The target was TreP, in a sequence that may represent just one domain of the protein. Its site was a largely helical surface of mixed nonpolar and charged side chains, bordered by strands and loops. The binder was a nanobody, numbered here sequentially along its chain rather than by an antibody scheme. Every structure and every effect on binding came from computation, not experiment.

Target sequence: MKFIKTIENLLTKAEQKGQAILNGRMNLGWGIFSDLQEKYAIEIDGNKLVMRHWGTQTIEIDLGMKEIVSYYGESNSDRDSLNTLVYCLGIAPNFRYLPSKDLFIYEN

Starting nanobody: QVQLVESGGGLVQVGGSLRLSCVVSGSISSVNIMGWYRQAPGKRREMVADILFIGIPSYAGSVKGRFTISRDNAKKTSYLQMNNVKPEDTGVYYCRLRSSGDYWGQGTQVTVSS

Modelled complex:
Amino acid sequence: MKFIKTIENLLTKAEQKGQAILNGRMNLGWGIFSDLQEKYAIEIDGNKLVMRHWGTQTIEIDLGMKEIVSYYGESNSDRDSLNTLVYCLGIAPNFRYLPSKDLFIYEN
Amino acid sequence: QVQLVESGGGLVQVGGSLRLSCVVSGSISSVNIMGWYRQAPGKRREMVADILFIGIPSYAGSVKGRFTISRDNAKKTSYLQMNNVKPEDTGVYYCRLRSSGDYWGQGTQVTVSS
């Protein structure tokens, strides 16, 4: 699984402390990078898990029901990080990203 | 090597109780799902219960309210407490560990006698 080390570290810390953040620098193009900022975040509050990518919420999960409440993605990285996350939580890794159709979906 | 060993299976009377244990040996990620599955003769293996590393359990509808899954992370062990057992609970019970890998135990027989 891509992202497995990143997701496991975030989940471990979020379980212990309620949230976990991995910082990074966004590639702005032409060899230019942003200042250090939140790249990935996971928050756990009871049965509710939320993940963010560059500050944007990409998923909410009900951990007890093992249900994806909502999702948002626009990249291969979103597909891969969300599939790794849901796999770790016992949910099928069925996110698909079809850029030619401008489509990011979860196939039930 | 990761290994899973079930114990606690056997013969139990209808309405009785039984406790299954699964001990994991070897090196595993702390981010994992421990679970119990069962297979009756002629049927597909089905999920009974699982429990996330954060202690949140899930149950098949047929066992909810009667079975309880728990885990002891220090002992790397999961438990399935089976109460008020029914004839349809008869089968081979397998423990499962999901992490970066997917591991299964050898199974333990549970037989519910009427």

At the outset, the nanobody's CDR1 placed V31 against the target's E8, L11 and C88, and I33 against its L89, while S29 hydrogen-bonded to its E8. In CDR2, F53 lay on the target's L11 and E15, and D50 formed a salt bridge with its K66. In CDR3, R98 engaged the target's Y87. Each mutant was built on the best design so far, the parent.

The first mutant combined L52I and I54M in CDR2, and the predicted binding verdict was favorable. I52 kept leucine's contact with the target's L89 but lost its L63, which the longer, flexible M54 picked up while staying on E15. Methionine's reach may have helped, though neither swap was tested alone. The binder's S58 also gained a hydrogen bond to the target's K66, while I33 eased off the target's L89. This mutant became the parent.

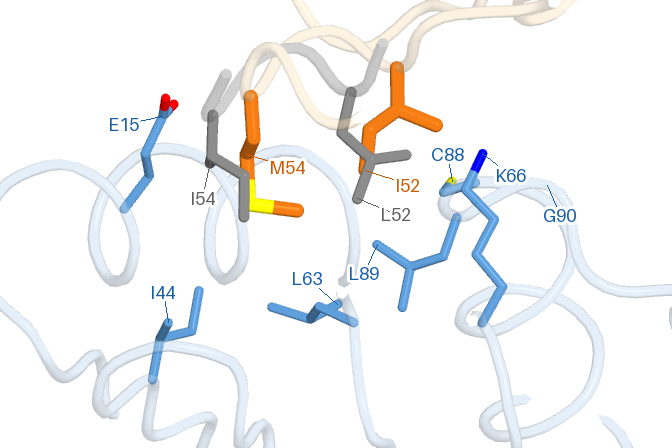
L52I and I54M near the target's E15, L63 and L89, with old side chains gray, new ones orange and target residues blue. In every panel, a dashed line is a polar contact in that particular model; the description keeps to bonds found in a majority of the models.

With V31R and R98T, the modeled interaction was severely undermined, leaving no reliable pose. V31 had rested on the target's L11 and C88, a setting that probably disfavors a long, charged arginine. Threonine may also have been too short to reach the target's Y87.

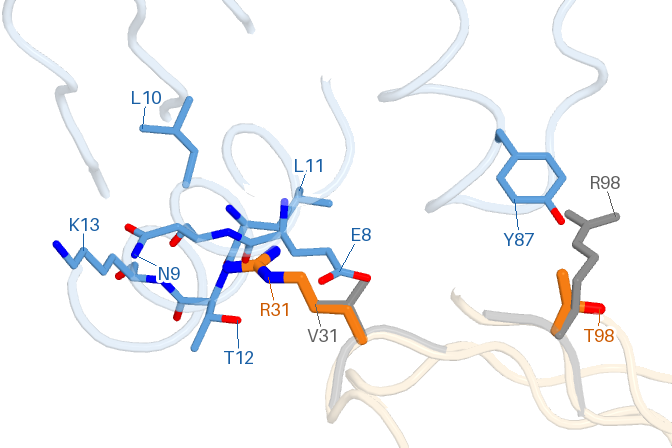
V31R and R98T overlaid on the parent's pose, with the target's E8, L11 and Y87.

The model suggested that I33F and S99L greatly loosened binding. The old side chains had both grazed the target's Y87, and I33 also its C88, L89 and G90. Added bulk may have crowded this stretch, but the mutant could not be placed confidently enough to tell.

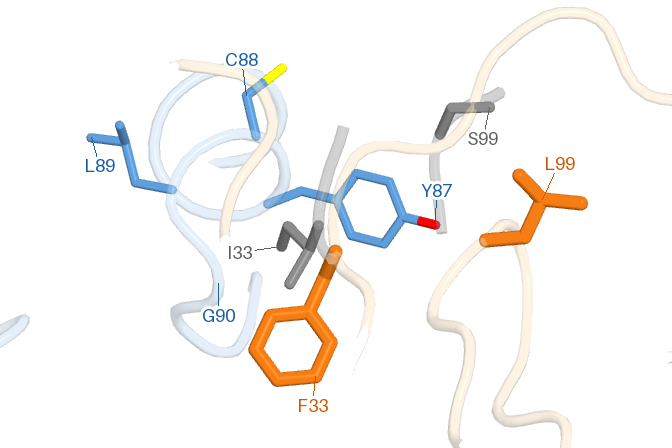
I33F and S99L beside the target's Y87 to G90.

For M54I with R98Q, the predicted verdict was unfavorable. The pose shifted: I54 touched the target's L11 and E15 but not its L63, and Q98 did not retain arginine's hold on the target's Y87. The binder's S30 replaced S29 as hydrogen-bond partner to the target's E8, and S58 let go of its K66. With so much moving, neither swap could be blamed alone.

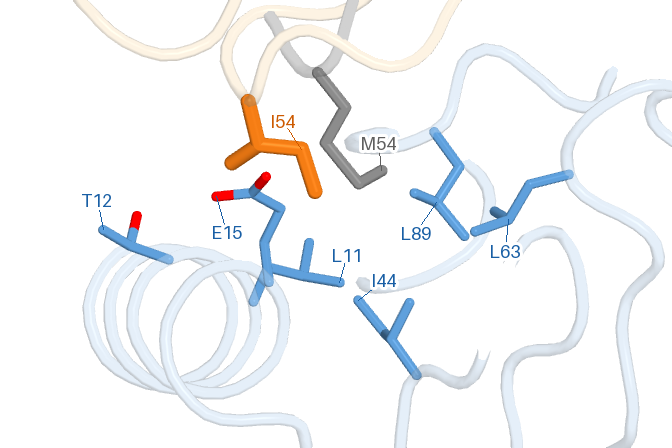
M54I among the target's L11, E15 and L63.

S30N and D50N together undermined the computed interaction. Position 30 only brushed the target's T12 either way, whereas N50 lost the salt bridge to its K66. Asparagine has roughly aspartate's shape without the charge, so the missing ion pair was the likelier cause.

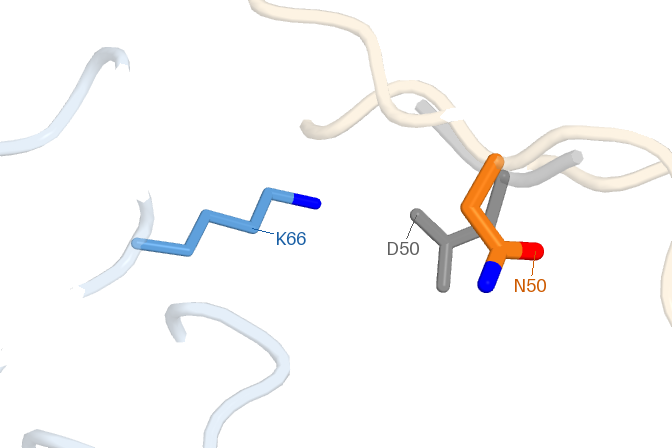
D50N and the target's K66.

In the model, V31P and F53V loosened binding sharply, and no dependable pose emerged. Both original residues had covered the target's L11. Proline could have distorted CDR1, while valine offered much less surface than the aromatic ring.

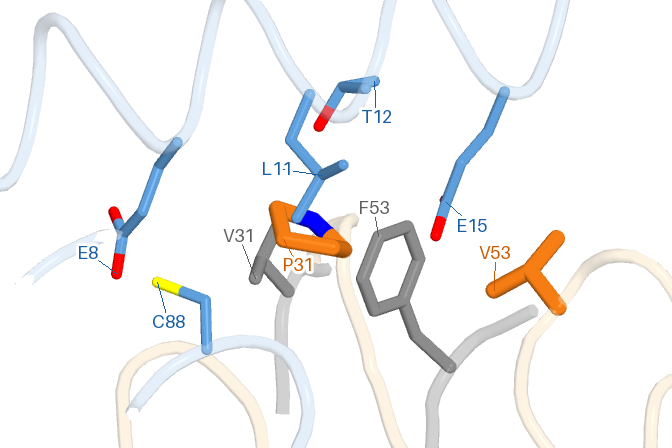
V31P and F53V near the target's E8, L11 and E15.

Looking at I33L and S58Q, the predicted verdict was strongly unfavorable. Leucine moved the side-chain branch next to the target's Y87 to G90, and glutamine lengthened a serine that had already reached its K66. Without a trustworthy pose, either could have been responsible.

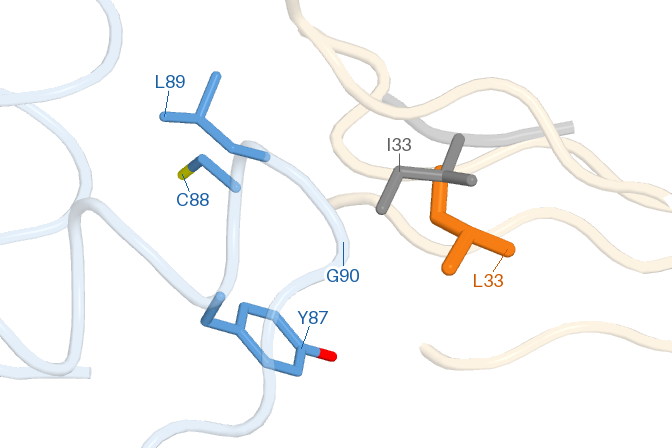
I33L superimposed on the parent's pose, beside the target's Y87 to G90.

Pairing I33L with I52Q badly undermined the modeled interaction, leaving the nanobody's placement uncertain. Glutamine put a polar amide where isoleucine had lain against the target's L89, plausibly a poor match, although I33L was common to this mutant and the previous one.

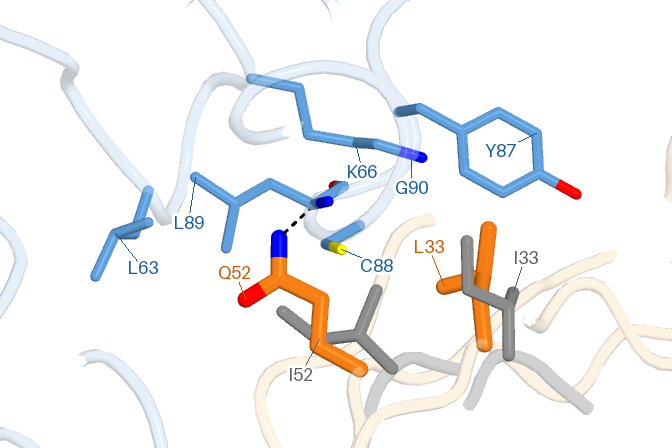
I33L and I52Q near the target's L63, C88 and L89.

The calculation suggested that F53V and S58D loosened binding greatly. An aspartate might have been expected to suit the target's K66, serine's former partner, but no credible complex formed. Removing the ring from the target's L11 and E15 may have outweighed any such attraction.

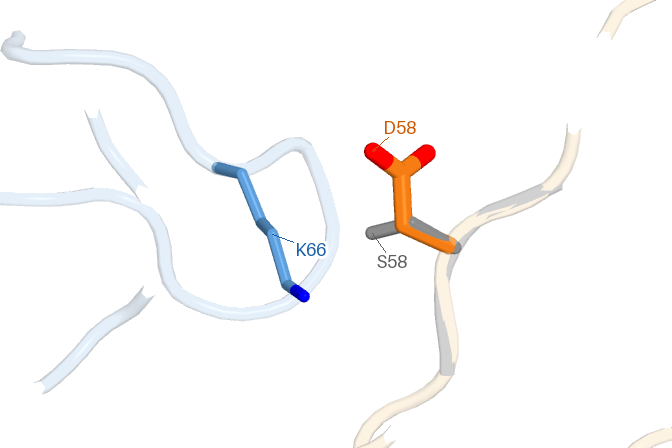
S58D laid onto the parent's pose, with the target's K66.

For D50P and I52V, the computed verdict was heavily unfavorable, with no settled pose. Proline removed the charge facing the target's K66 and probably strained the backbone, while valine shortened the side chain touching the target's L89.

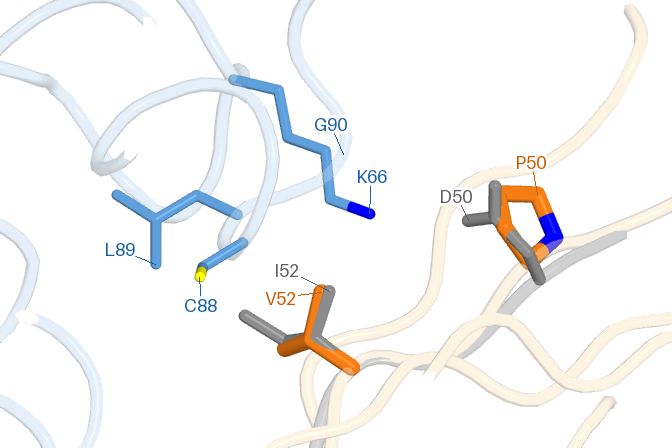
D50P and I52V overlaid on the parent's pose, near the target's K66 and L89.

Due to V31R and M54K, the predicted interaction was severely undermined, and the pose became unreliable. The target's acidic E8 and E15 might have seemed inviting to positive charges. However, V31 and M54 had also covered its L11 and L63, respectively, where nonpolar side chains probably fitted better.

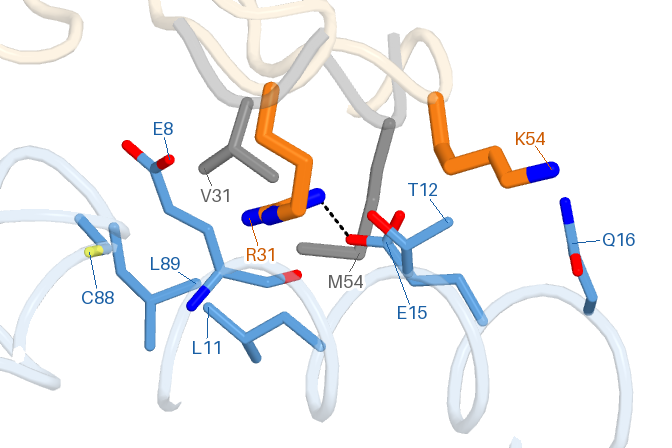
V31R and M54K near the target's E8, L11 and E15.

Modeling indicated that V31R with G101D loosened binding drastically, giving no convincing placement. G101 had made no persistent contact, so suspicion fell on losing valine's fit against the target's L11 and C88, though aspartate could have altered CDR3.

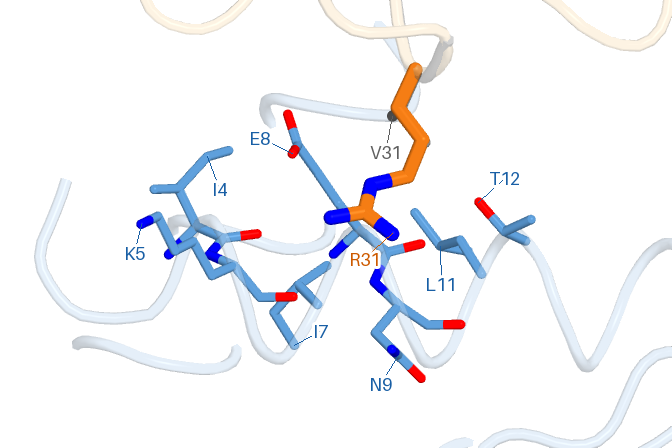
V31R superimposed on the parent's pose, with the target's E8, L11 and T12.

With V31K and F53I, the predicted verdict was strongly unfavorable and the pose unresolved. Both residues covering the target's L11 had changed. Lysine fared like arginine, consistent with position 31 needing something compact and nonpolar, but the ring at 53 was lost too.

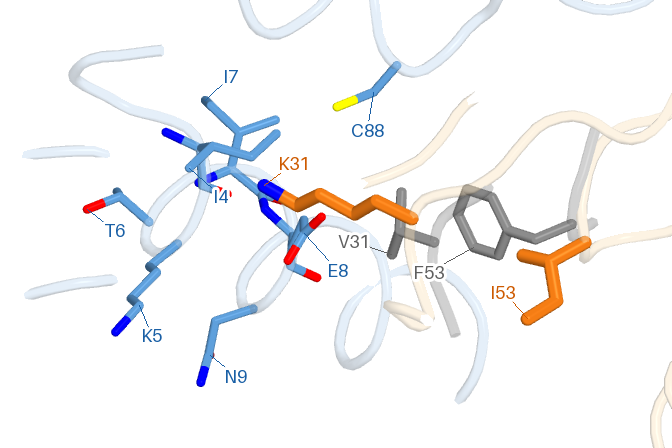
V31K and F53I laid onto the parent's pose, near the target's I4, E8 and C88.

I33V and S100R reinforced the modeled interaction. The smaller V33 settled against the target's G90. S100 had lacked a stable partner, whereas R100 lay along the target's I4 and formed a salt bridge with its E8, using both arginine's aliphatic stem and its charged tip. That looked like the main gain, although the swaps were not separated. The binder's M54 also reached the target's I44, while S58 lost its hydrogen bond to the target's K66. This became the parent.

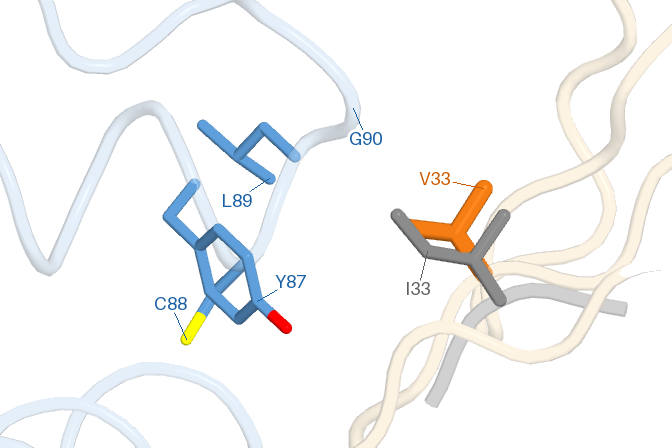
I33V beside the target's Y87 to G90.

The model suggested that V33W and D50W loosened binding greatly, with no clear pose remaining. Tryptophan was probably too large for valine's place against the target's G90, and at position 50 it could not replace the salt bridge to the target's K66.

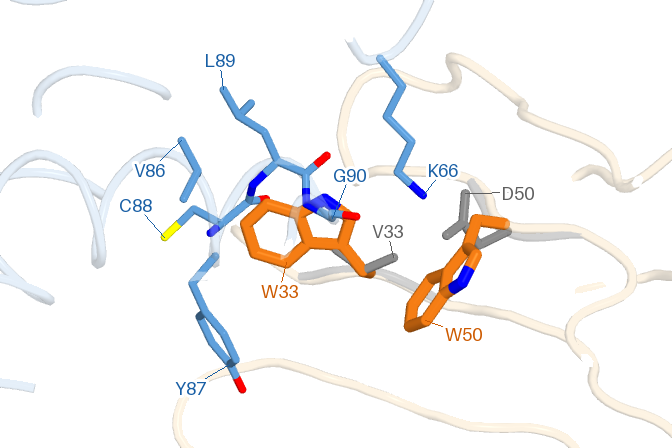
V33W and D50W overlaid on the parent's pose, near the target's K66, L89 and G90.

Looking at S30P and R98Q, the predicted verdict was favorable. R98 had by now only been leaning on the target's Y87, whereas Q98 both leaned on it and hydrogen-bonded to its backbone. P30 made no lasting contact, but may have stiffened CDR1, and V33 slipped off the target's G90. R98Q had earlier appeared in a losing mutant, so any benefit seemed to depend on context. Both swaps were carried forward.

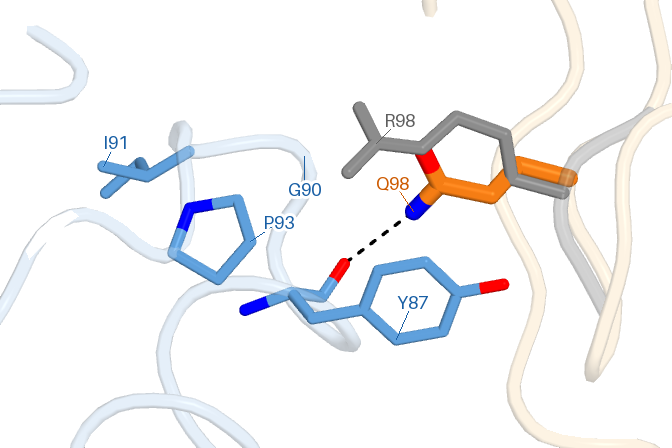
R98Q with the target's Y87, G90 and P93.

With S29T and F53R, the computed interaction was badly undermined, and no pose was secure. Threonine kept a hydroxyl that might still have reached the target's E8. Replacing the ring on the target's L11 with arginine seemed more disruptive, despite the acidic E15 beside it.

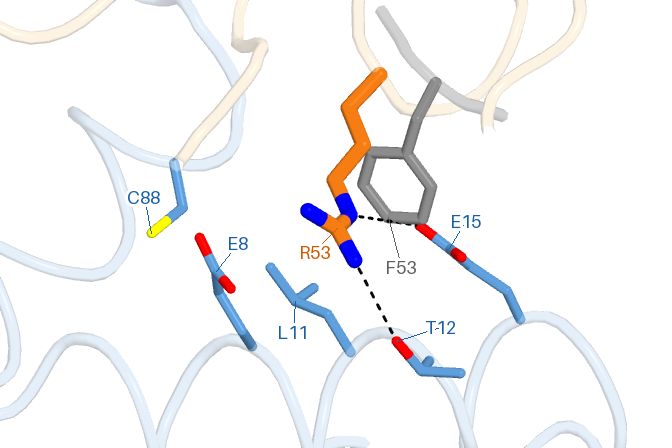
F53R near the target's E8, L11 and E15.

In the modeled complex, F53Y and S99N loosened binding. Y53 stayed on the target's L11 and E15 and added a hydrogen bond to the L11 backbone, while position 99 still just skimmed the target's Y87. The contacts did not explain the decline.

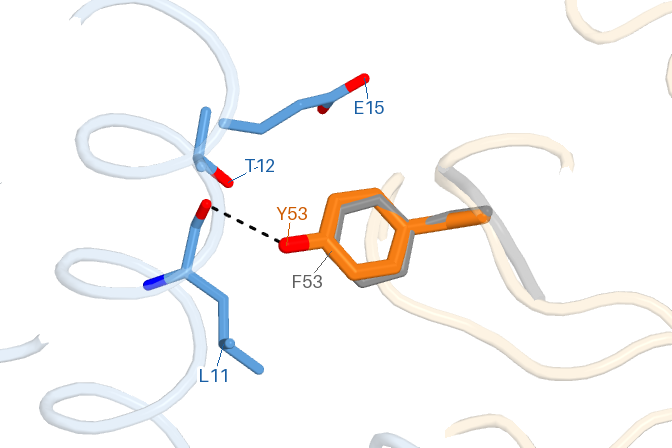
F53Y against the target's L11, T12 and E15.

For P57T and Q98I, the predicted verdict was unfavorable. Position 57 remained in marginal contact with the target's G64. I98 still lay against the target's Y87 but lost the hydrogen bond to its backbone, suggesting that nonpolar contact alone served less well there.

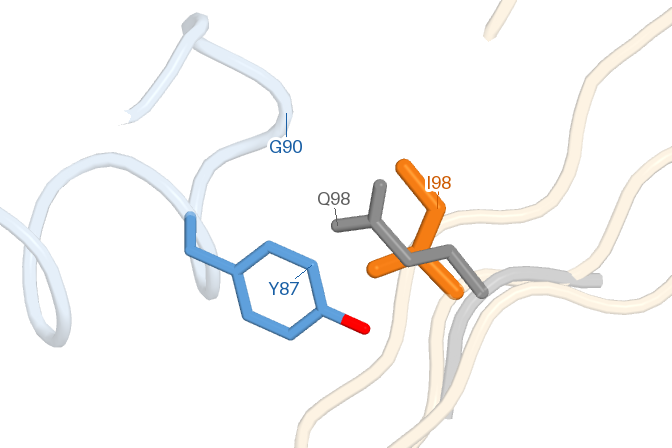
Q98I beside the target's Y87 and G90.

The best design overall carried S30P, I33V, L52I, I54M, R98Q and S100R. Its modeled interface was confident, and it was predicted to bind far better than the starting nanobody.

Final nanobody: QVQLVESGGGLVQVGGSLRLSCVVSGSISPVNVMGWYRQAPGKRREMVADIIFMGIPSYAGSVKGRFTISRDNAKKTSYLQMNNVKPEDTGVYYCRLQSRGDYWGQGTQVTVSS

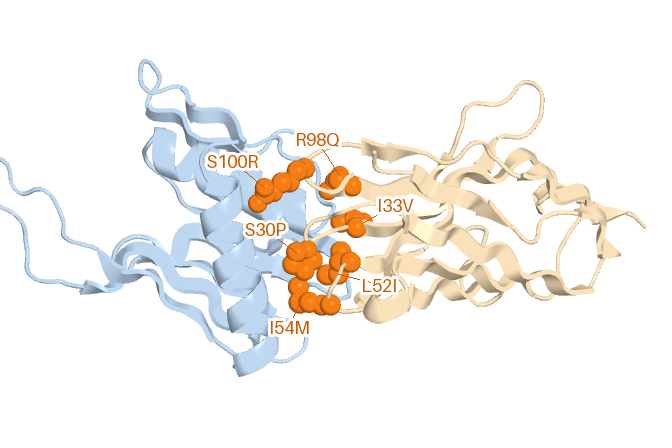
The whole final complex, with the target pale blue, the binder pale orange and side chains differing from the start as orange spheres.

Taken together, the predictions favored nonpolar cover for the target's exposed leucines. That meant a compact V31 and an aromatic F53 on the target's L11, I52 on its L89, and a flexible M54 spanning its E15, I44 and L63, with I56 also on that last leucine. Around this patch, they favored well-placed polar partners: an acidic D50 for the target's K66, S29 and a long, basic R100 for its E8, and Q98 and the G101 backbone for hydrogen bonds to its Y87. They disfavored positive charges at binder positions 31, 53 and 54, bulk at 33, and losing the ring at 53 or the acid at 50. Because the swaps always came in pairs, each of these preferences remained an inference.